The target is an anti-anti-sigma factor from Paenibacillus, and the binder is a nanobody.

Target sequence: MHLQVETVFEESEYTIMLKGLVDYSTIDQFSFHPPEQTSQITLDLSEVEFIDSTGIGTILSVIHYAGERQIGVEFEGLNDATQELFETLGVFKIMEALLRERC
Starting nanobody, the first template: EVQLVESGGGLVQPGGSLRLSCAASGGTFDIFYSGWFRQAPGKEREFVAAIVLSSGSTAYADSVKGRFTISADNSKNTAYLQMNSLKPEDTAVYYCAKVSYYHPTDWGQGTLVTVSS

This is the structural model for those sequences.
Amino acid sequence: MHLQVETVFEESEYTIMLKGLVDYSTIDQFSFHPPEQTSQITLDLSEVEFIDSTGIGTILSVIHYAGERQIGVEFEGLNDATQELFETLGVFKIMEALLRERC
Amino acid sequence: EVQLVESGGGLVQPGGSLRLSCAASGGTFDIFYSGWFRQAPGKEREFVAAIVLSSGSTAYADSVKGRFTISADNSKNTAYLQMNSLKPEDTAVYYCAKVSYYHPTDWGQGTLVTVSS
């Protein structure tokens, strides 16, 4: 049971690629260190095999980090099941609240 | 390392009100948001409300907007959920959650709310 975190930085875009399981058993394997010039963080979830309500904290921590630093956040690779989980757990509504204070 | 204790659940008639509390204790608190979720029997846990602790910004599920109000008292490390105009559909175990940097979401044990005549 593994989580692999791969990061790519290119032209101010910091891409975090999550592979495998994002849940209670793997959450401690998550870390990220965007360079200071980062203007965009992209969370690539295309290789996530499973994510649950405990693993959502990983997603929210990235969003909060970005909001404090005026960094943009985008998702890639959201399948229908993950998008439904995000909607059920309010990820998009919380993201709006975390980023709105910047306007 | 953070312990969350929910309270305020119970049995109430439709149209009634309850106020839930979520007190955090233990550990170091670097918490940036607090939220409430609920799980009805046989269903998945769903979002109810959240408050961003630094700004006071709030978010609500559409099913509870206008009826529920989330608030926080940072001096007591406590979040509250005021639930008004309760409906049978609101029956669930309510969980509070607190999210901090670089840590799993901390969840409480849950408090049962039953709305029934």

Everything that follows is computed, not measured: models generated the interfaces, and the binding effects were predicted by scoring them.

The first design makes two swaps on the template, Phe32→Leu in CDR1 and Ala59→Trp at the end of CDR2 (numbers simply count along the chain). It scores below the template, which stays in place. In the template, the binder's Phe32 packs against the target's Leu60, Ser61, His64 and Leu98, while Ala59 rests on the target's Lys93. The model doesn't place the variant reliably, so its new contacts can't be read. One plausible reason is that leucine, smaller and not aromatic, fills the Phe32 site less well, but the tryptophan came along and could share the blame.

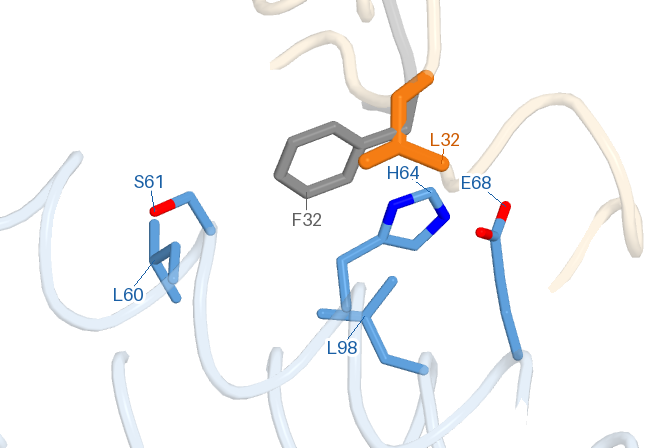
Phe32→Leu laid onto the earlier design's pose, with the old side chain gray, the new one orange and the target's Leu60, Ser61, His64, Glu68 and Leu98 blue. Only one of the repeated predictions is pictured each time, with dashes for its possible hydrogen bonds; some don't hold up in repeat predictions, and the text doesn't count them.

Next come two CDR3 swaps, Val99→Ser and Tyr101→Gly. This design is a poorer predicted binder than the template, so neither swap is kept. The binder's Val99 packs on the target's Leu60, and its Tyr101 hydrogen-bonds to the target's His64 and Glu68 while packing on His64 and Tyr65. Again there is no dependable pose for the variant. Glycine has no side chain to replace what tyrosine did, and serine is more polar than valine beside a leucine; either loss may contribute.

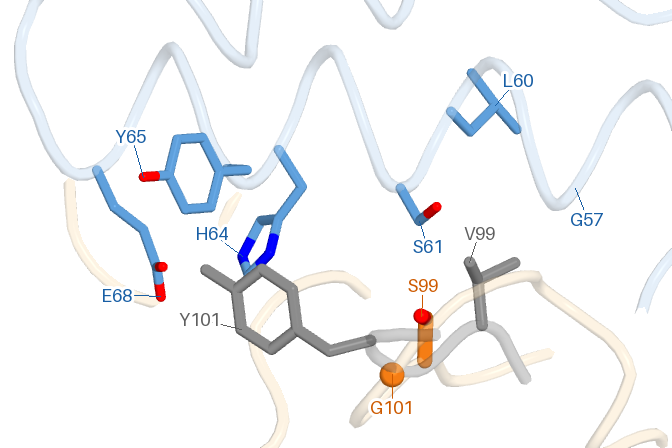
Tyr101→Gly and Val99→Ser, with the target's Gly57, Leu60, Ser61, His64, Tyr65 and Glu68.

Now two CDR2 positions change together: Ser55→Arg and Ala59→Ile. The result scores below the template, and the template stands. Before the change, the binder's Ser55 hydrogen-bonds to the target's Glu101 and packs on it. Arginine could in principle pair with that acid, but the target's Arg100 and Arg102 flank it and would probably repel a new positive charge. With no trustworthy pose, that remains a guess, and the effect of isoleucine near Lys93 can't be separated from it.

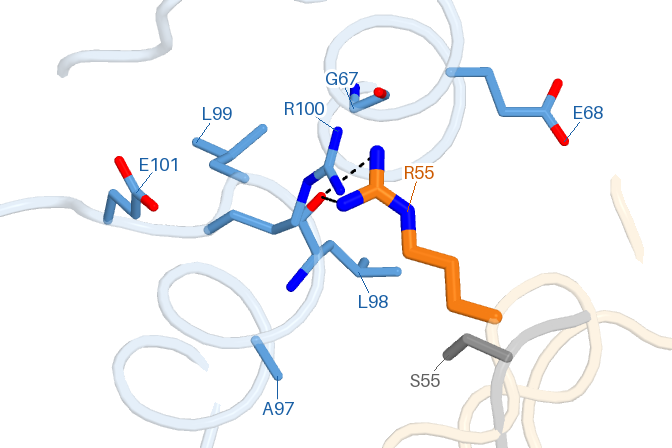
Ser55→Arg, with the target's Gly67, Glu68, Ala97, Leu98, Leu99, Arg100 and Glu101.

The next pair is Ser57→Asn in CDR2 and Val99→Pro in CDR3. This design scores far above the template and becomes the new one. The binder's Ser57 only packed on the target's Ala97; Asn57 packs on Ala97 and Arg100, and its side chain hydrogen-bonds to the backbone of both. Pro99 has no steady contact with the target, so Val99's packing on Leu60 is gone. The new polar contacts probably help, since asparagine's amide is well suited to bonding with backbone, but proline may also matter by stiffening the loop. The pair was not split.

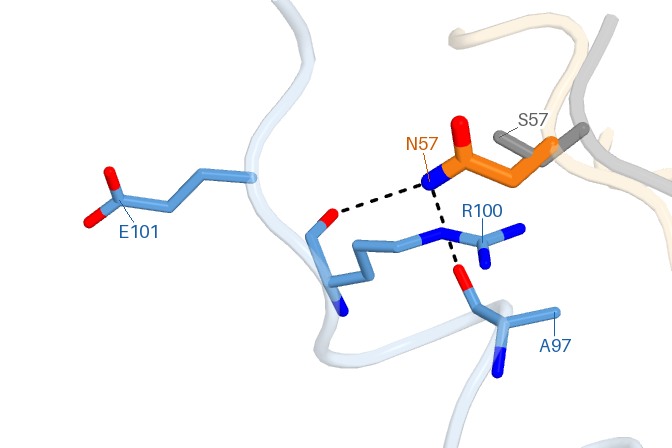
Ser57→Asn, with the target's Ala97, Arg100 and Glu101.

Two more CDR3 swaps follow on this template: Tyr102→Gly and Thr105→Gln. Together they make a better predicted binder, which is carried forward. Tyr102 had only grazed the target's Ile27, and Gly102 makes no steady contact, so little is given up there. Thr105 had no steady contact in this template, whereas Gln105 packs on the target's Ser53, and its backbone hydrogen-bonds to Thr54. Away from the swaps, the binder's Glu44 gains a hydrogen bond to Thr88. Glutamine's longer side chain may explain the extra reach at 105, though the two changes arrived together.

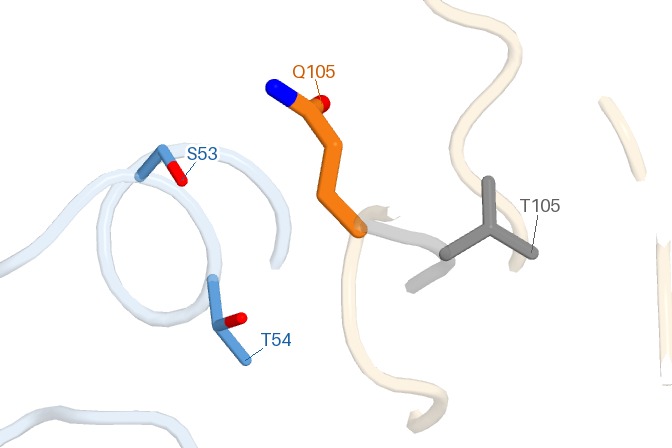
Thr105→Gln, with the target's Ser53 and Thr54.

The following design combines Tyr33→Phe in CDR1 with Asn57→Thr in CDR2. It falls far below the template, which is kept. Tyr33 packs on the target's Leu60 and Ile94, and Asn57 holds the backbone of Ala97 and Arg100. The variant's pose is too uncertain to say what replaces these contacts. Threonine lacks the amide that asparagine offers, which is a likely part of the drop; removing Tyr33's hydroxyl may or may not add to it.

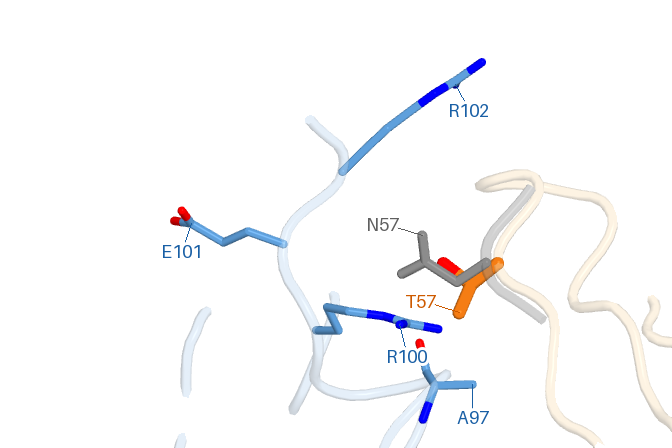
Asn57→Thr laid onto the earlier design's pose, with the target's Ala97, Arg100, Glu101 and Arg102.

Asn57→Ser and Gln105→Thr are tried next, putting back the starting residue at both positions. The design is a much poorer predicted binder, and the template does not change. This time the pose can be read. Ser57 packs on the target's Ala97 but loses the side-chain hydrogen bonds and the contact with Arg100. Thr105 merely grazes Ser53, Thr54 and Gly57. Glu44's contact with Thr88 also goes, as does a hydrogen bond from Thr58's backbone to Arg100. The shorter side chains probably reach less of the target, although the share of each swap is unknown.

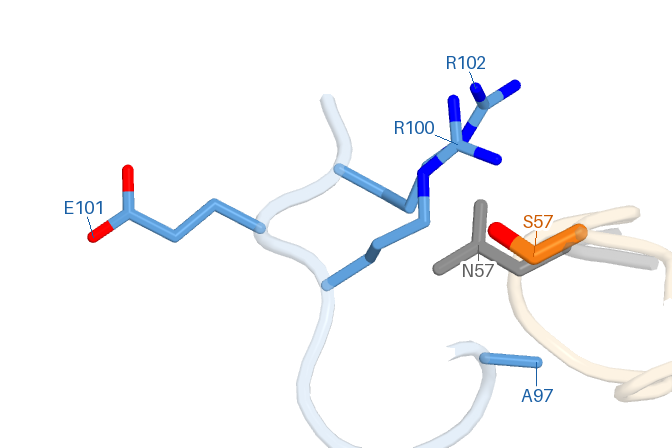
Asn57→Ser, with the target's Ala97, Arg100, Glu101 and Arg102.

Two tryptophans come next, Asn57→Trp in CDR2 and Tyr101→Trp in CDR3. The prediction drops far below the template, so both are set aside. Asn57 has the contacts already described, and Tyr101 now packs on the target's Ser61. No reliable pose emerges for the variant. Tryptophan is bulky and can't reproduce the amide's hydrogen bonding, a reasonable suspect at 57; the larger ring at 101 could also be at fault.

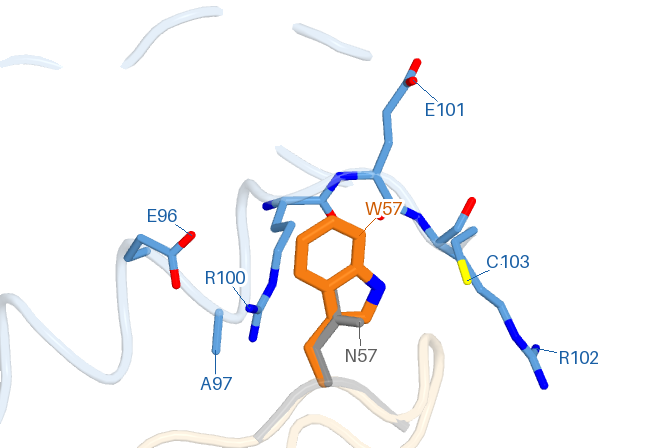
Asn57→Trp laid onto the earlier design's pose, with the target's Glu96, Ala97, Arg100, Glu101, Arg102 and Cys103.

CDR1 takes both swaps in the next design, Phe29→Ser and Tyr33→Met. It is a better predicted binder than the template and replaces it. Position 29 has no steady target contact before or after. At 33, tyrosine packed on the target's Leu60 and Ile94, while methionine keeps only Ile94. Elsewhere, Ser54 gains a hydrogen bond to Glu68 and Trp107 packs on Ser53, but Glu44 loses Thr88 and Ser55's backbone loses its hydrogen bond to Arg102. These gains and losses don't clearly explain the improvement. What can be said is that methionine, being nonpolar, still suits a neighbor like Ile94.

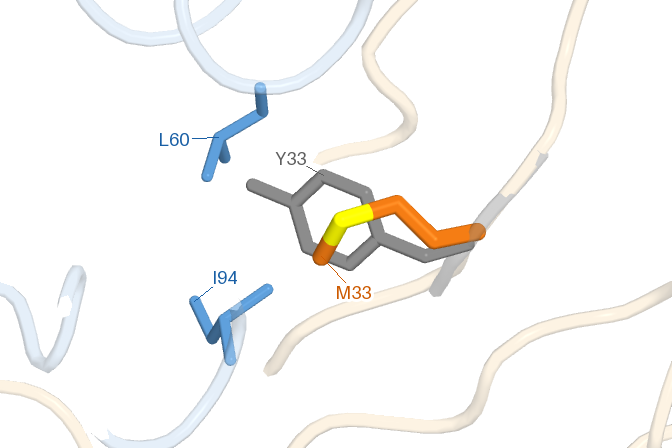
Tyr33→Met, with the target's Leu60 and Ile94.

Phe32→Leu and Ala59→Trp now return, this time on the improved template. The pair scores far below it and is dropped. Phe32 still packs on the target's Leu60, Ser61, His64 and Leu98, and Ala59 on Lys93. As on the starting nanobody, the variant has no dependable pose. The same pair has now failed in two backgrounds, which strengthens the case against the combination but still doesn't say which swap does the harm.

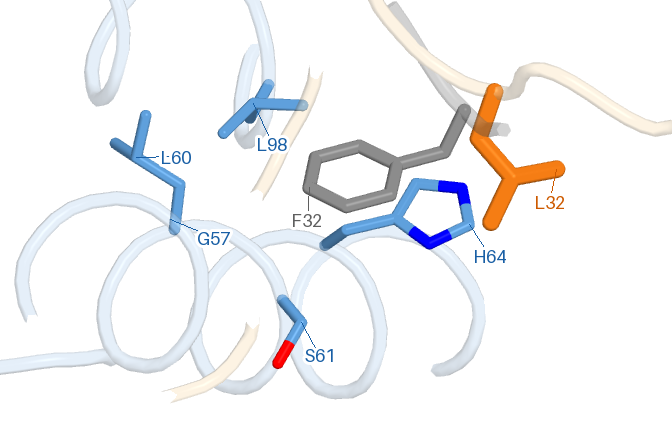
Phe32→Leu laid onto the earlier design's pose, with the target's Gly57, Leu60, Ser61, His64 and Leu98.

Two positive charges enter CDR3 in the next design: Tyr101→Lys and Pro104→Arg. It scores about level with the template, which is retained. Tyr101's side chain hydrogen-bonds to the backbone of the target's Phe30 and packs on Phe30 and Ser61; Lys101 holds nothing steadily. Arg104, where proline only grazed Thr54, forms a salt bridge with the target's Asp28, hydrogen-bonds to Tyr24's backbone and packs on Tyr24 and Ile27. Ser54's hydrogen bond to Glu68 disappears. Gains at 104 may be offsetting losses at 101, with opposite charges making arginine a natural partner for Asp28.

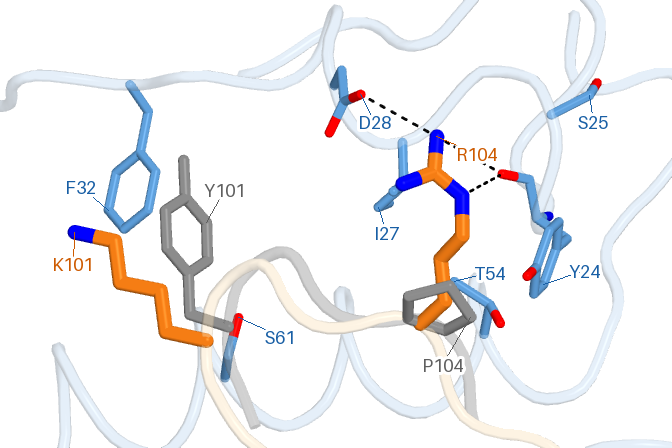
Pro104→Arg and Tyr101→Lys, with the target's Tyr24, Ser25, Ile27, Asp28, Phe32, Thr54 and Ser61.

The next swaps are Asn57→Tyr in CDR2 and Gly102→Arg in CDR3. The design lands far below the template and goes no further. Tyr57 still packs on the target's Ala97 and Arg100 but no longer hydrogen-bonds to their backbone. Arg102 finds no steady contact. Hydrogen bonds from Ser54 to Glu68 and from Thr58's backbone to Arg100 are lost too. Packing alone seems not to make up for the missing amide, though the arginine in the loop may also cost something.

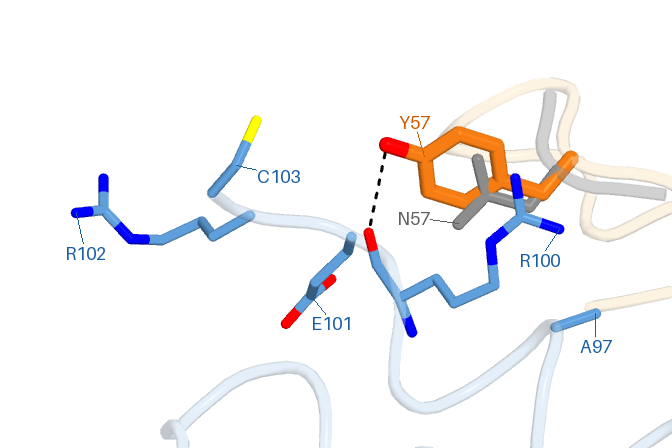
Asn57→Tyr, with the target's Ala97, Arg100, Glu101, Arg102 and Cys103.

CDR3 is changed again with Tyr101→Phe and Pro104→Ser. There is little to choose between this design and the template, so the template stays. Phe101 loses the hydrogen bond to the target's Phe30 backbone but packs on Phe30, Phe32 and Ser61. Ser104, like the proline before it, only brushes the target, at Tyr24 and Thr54. Keeping an aromatic ring at 101 may make up for the missing hydroxyl.

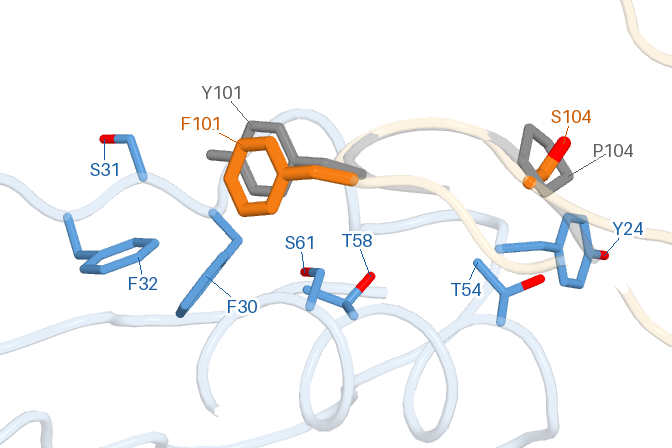
Tyr101→Phe and Pro104→Ser, with the target's Tyr24, Phe30, Ser31, Phe32, Thr54, Thr58 and Ser61.

Ala50→His and Ser54→Asn, both in CDR2, form the next design. It is a far poorer predicted binder, and neither swap is taken up. Ala50 packs on the target's Ile94, and Ser54 hydrogen-bonds to Glu68. The variant's pose is unreliable. Histidine is larger and more polar than alanine, a doubtful match for Ile94, but the change at Ser54 can't be ruled out as a cause.

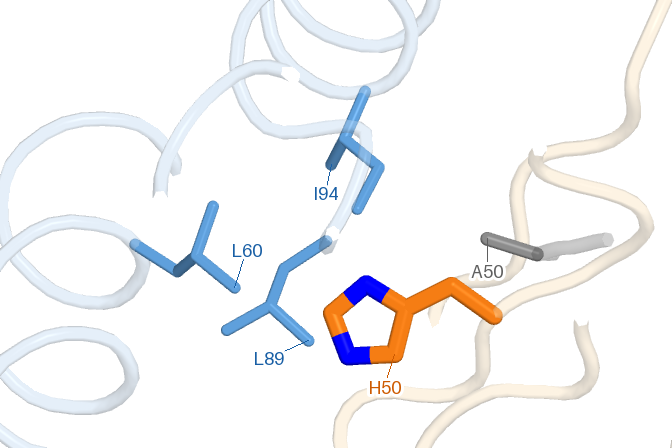
Ala50→His, with the target's Leu60, Leu89 and Ile94.

Still in CDR2, the next design carries Val52→Ala and Ser55→Val. It scores far below the template, which holds its place. Val52 packs on the target's Ala97 and Leu98; Ala52 only skims them, as expected of a smaller side chain. Val55 still packs on Arg102 and gains a backbone hydrogen bond to it. Around them, Ser54 loses Glu68, Asn57 loses its packing on Arg100, and Thr58's backbone loses its bond to Arg100. The lost nonpolar bulk at 52 is a likely contributor, not a proven one.

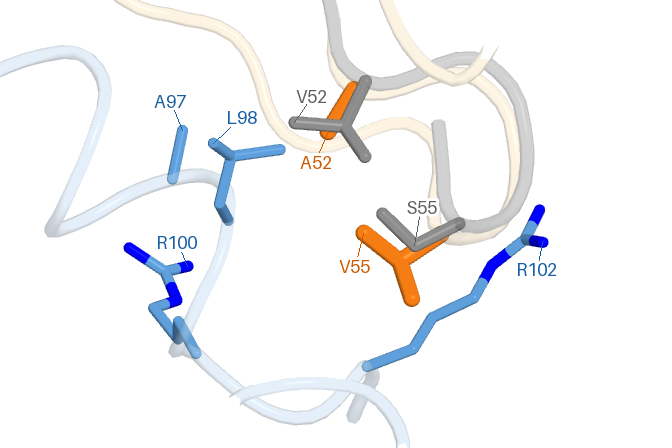
Val52→Ala and Ser55→Val, with the target's Ala97, Leu98, Arg100 and Arg102.

Pro99→Ser and Gly102→Tyr then alter CDR3. The outcome is below the template, so the loop stays as it was. Pro99 only skims the target's Gly57 and Leu60, and Ser99 keeps just a trace of Leu60. Tyr102 makes no steady contact. Gln105 packs on Thr54, but Ser54's bond to Glu68 and Tyr101's packing on Ser61 are lost. Direct contacts at 99 and 102 are too slight to explain the drop; greater loop flexibility without the proline is one possibility.

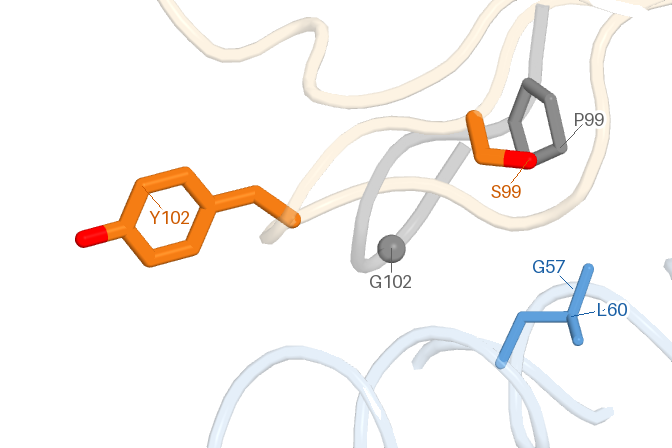
Pro99→Ser and Gly102→Tyr, with the target's Gly57 and Leu60.

The next design pairs Phe32→Arg in CDR1 with Ala50→Met in CDR2. It sits far below the template and is not adopted. Phe32 packs on the target's Leu60, Ser61, His64 and Leu98, and Ala50 on Ile94. Without a reliable pose the new contacts are unknown, but a charged arginine is a poor substitute for phenylalanine beside two leucines. Methionine's extra bulk at 50 may hurt as well.

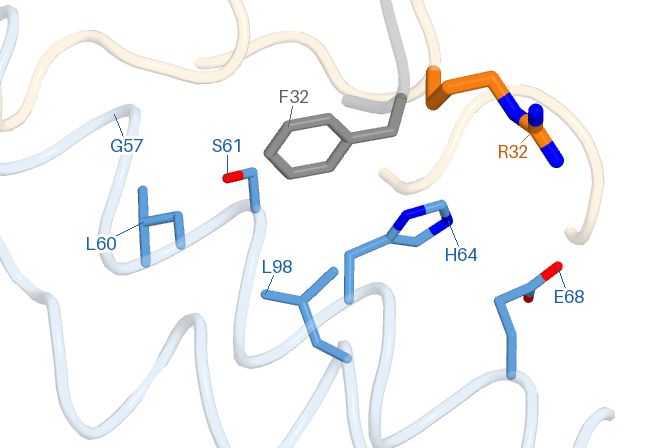
Phe32→Arg laid onto the earlier design's pose, with the target's Gly57, Leu60, Ser61, His64, Glu68 and Leu98.

Pro99→Ala and Gln105→Thr follow in CDR3. This is a poorer predicted binder than the template, which remains. Ala99 has no steady contact. Thr105 does better than its size might suggest, packing on the target's Thr54 and hydrogen-bonding to the backbone of Thr54 and Gly57, but it gives up Ser53. Glu44 regains Thr88, while Ser54 loses Glu68. The contacts don't settle why the prediction falls.

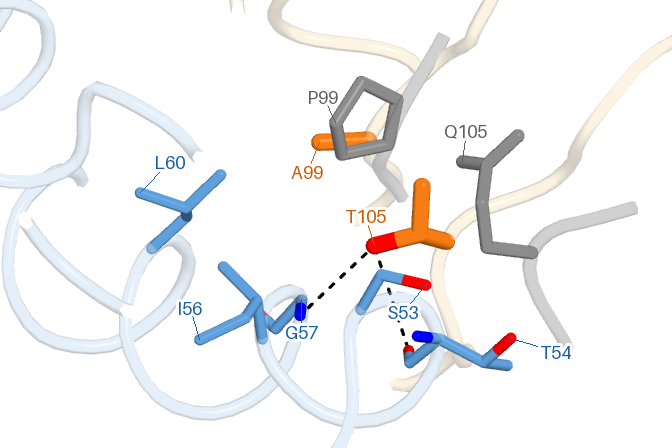
Gln105→Thr and Pro99→Ala, with the target's Ser53, Thr54, Ile56, Gly57 and Leu60.

Asn57→Ser in CDR2 is next joined by Pro104→Gly in CDR3. The pair scores below the template and is not kept. Ser57 still packs on the target's Ala97 and Arg100 but loses the hydrogen bonds to their backbone. Gly104 only grazes Ile27 and Thr54, much as proline grazed Thr54. Ser54's bond to Glu68 goes as well. The missing amide at 57 is the likelier reason, though glycine may loosen the loop.

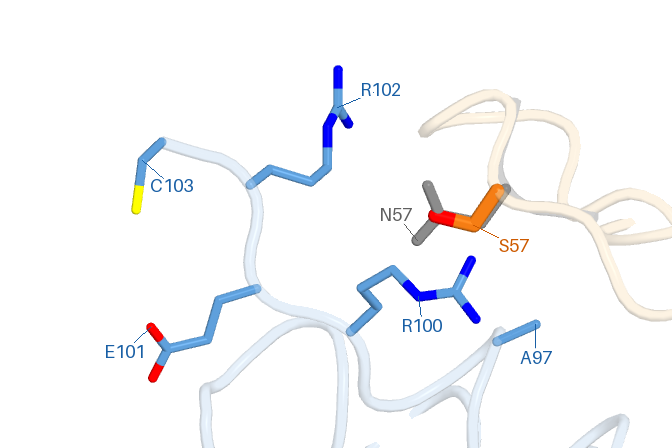
Asn57→Ser, with the target's Ala97, Arg100, Glu101, Arg102 and Cys103.

The best design overall is therefore the template set by Phe29→Ser plus Tyr33→Met, which also carries Ser57→Asn, Val99→Pro, Tyr102→Gly and Thr105→Gln. It scores far above the starting nanobody.

Final nanobody: EVQLVESGGGLVQPGGSLRLSCAASGGTSDIFMSGWFRQAPGKEREFVAAIVLSSGNTAYADSVKGRFTISADNSKNTAYLQMNSLKPEDTAVYYCAKPSYGHPQDWGQGTLVTVSS

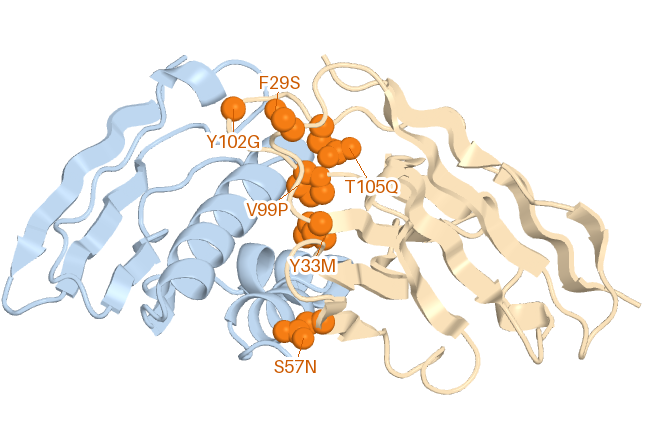
The whole final complex, with the target pale blue, the binder pale orange and the side chains that differ from the start as orange spheres.

What does this target want from a binder? The predictions favor a nonpolar core with well-placed polar contacts at its edge. In the core, the binder's Phe32 meets Leu60 and Leu98, and every design replacing it scores lower, so a large aromatic looks best there. Small nonpolar residues are favored at 50, near Ile94, and valine at 52, near Ala97 and Leu98. Position 33 accepts methionine. At 59, alanine beside Lys93 was never bettered by a larger residue, always with a second swap present.

At the edge, Asn57 has the most consistent support: it arrives with a large gain, and serine, threonine, tyrosine and tryptophan all come with losses. A side chain that can hydrogen-bond to the backbone of Ala97 and Arg100 is the likely need. Gln105 follows the same pattern on a smaller set of trials, and Pro99 is favored over serine and alanine despite touching little. Positions 101 and 104 are more forgiving: phenylalanine or lysine at 101, with serine or arginine at 104, leaves the prediction about level. Ser54's bond to Glu68 seems helpful at most, since one design loses it without scoring lower.

The things to avoid are charge or lost bulk at 32, larger residues at 50, and aromatic replacements at 57. Because every design changed two positions at once, these remain preferences to test one swap at a time.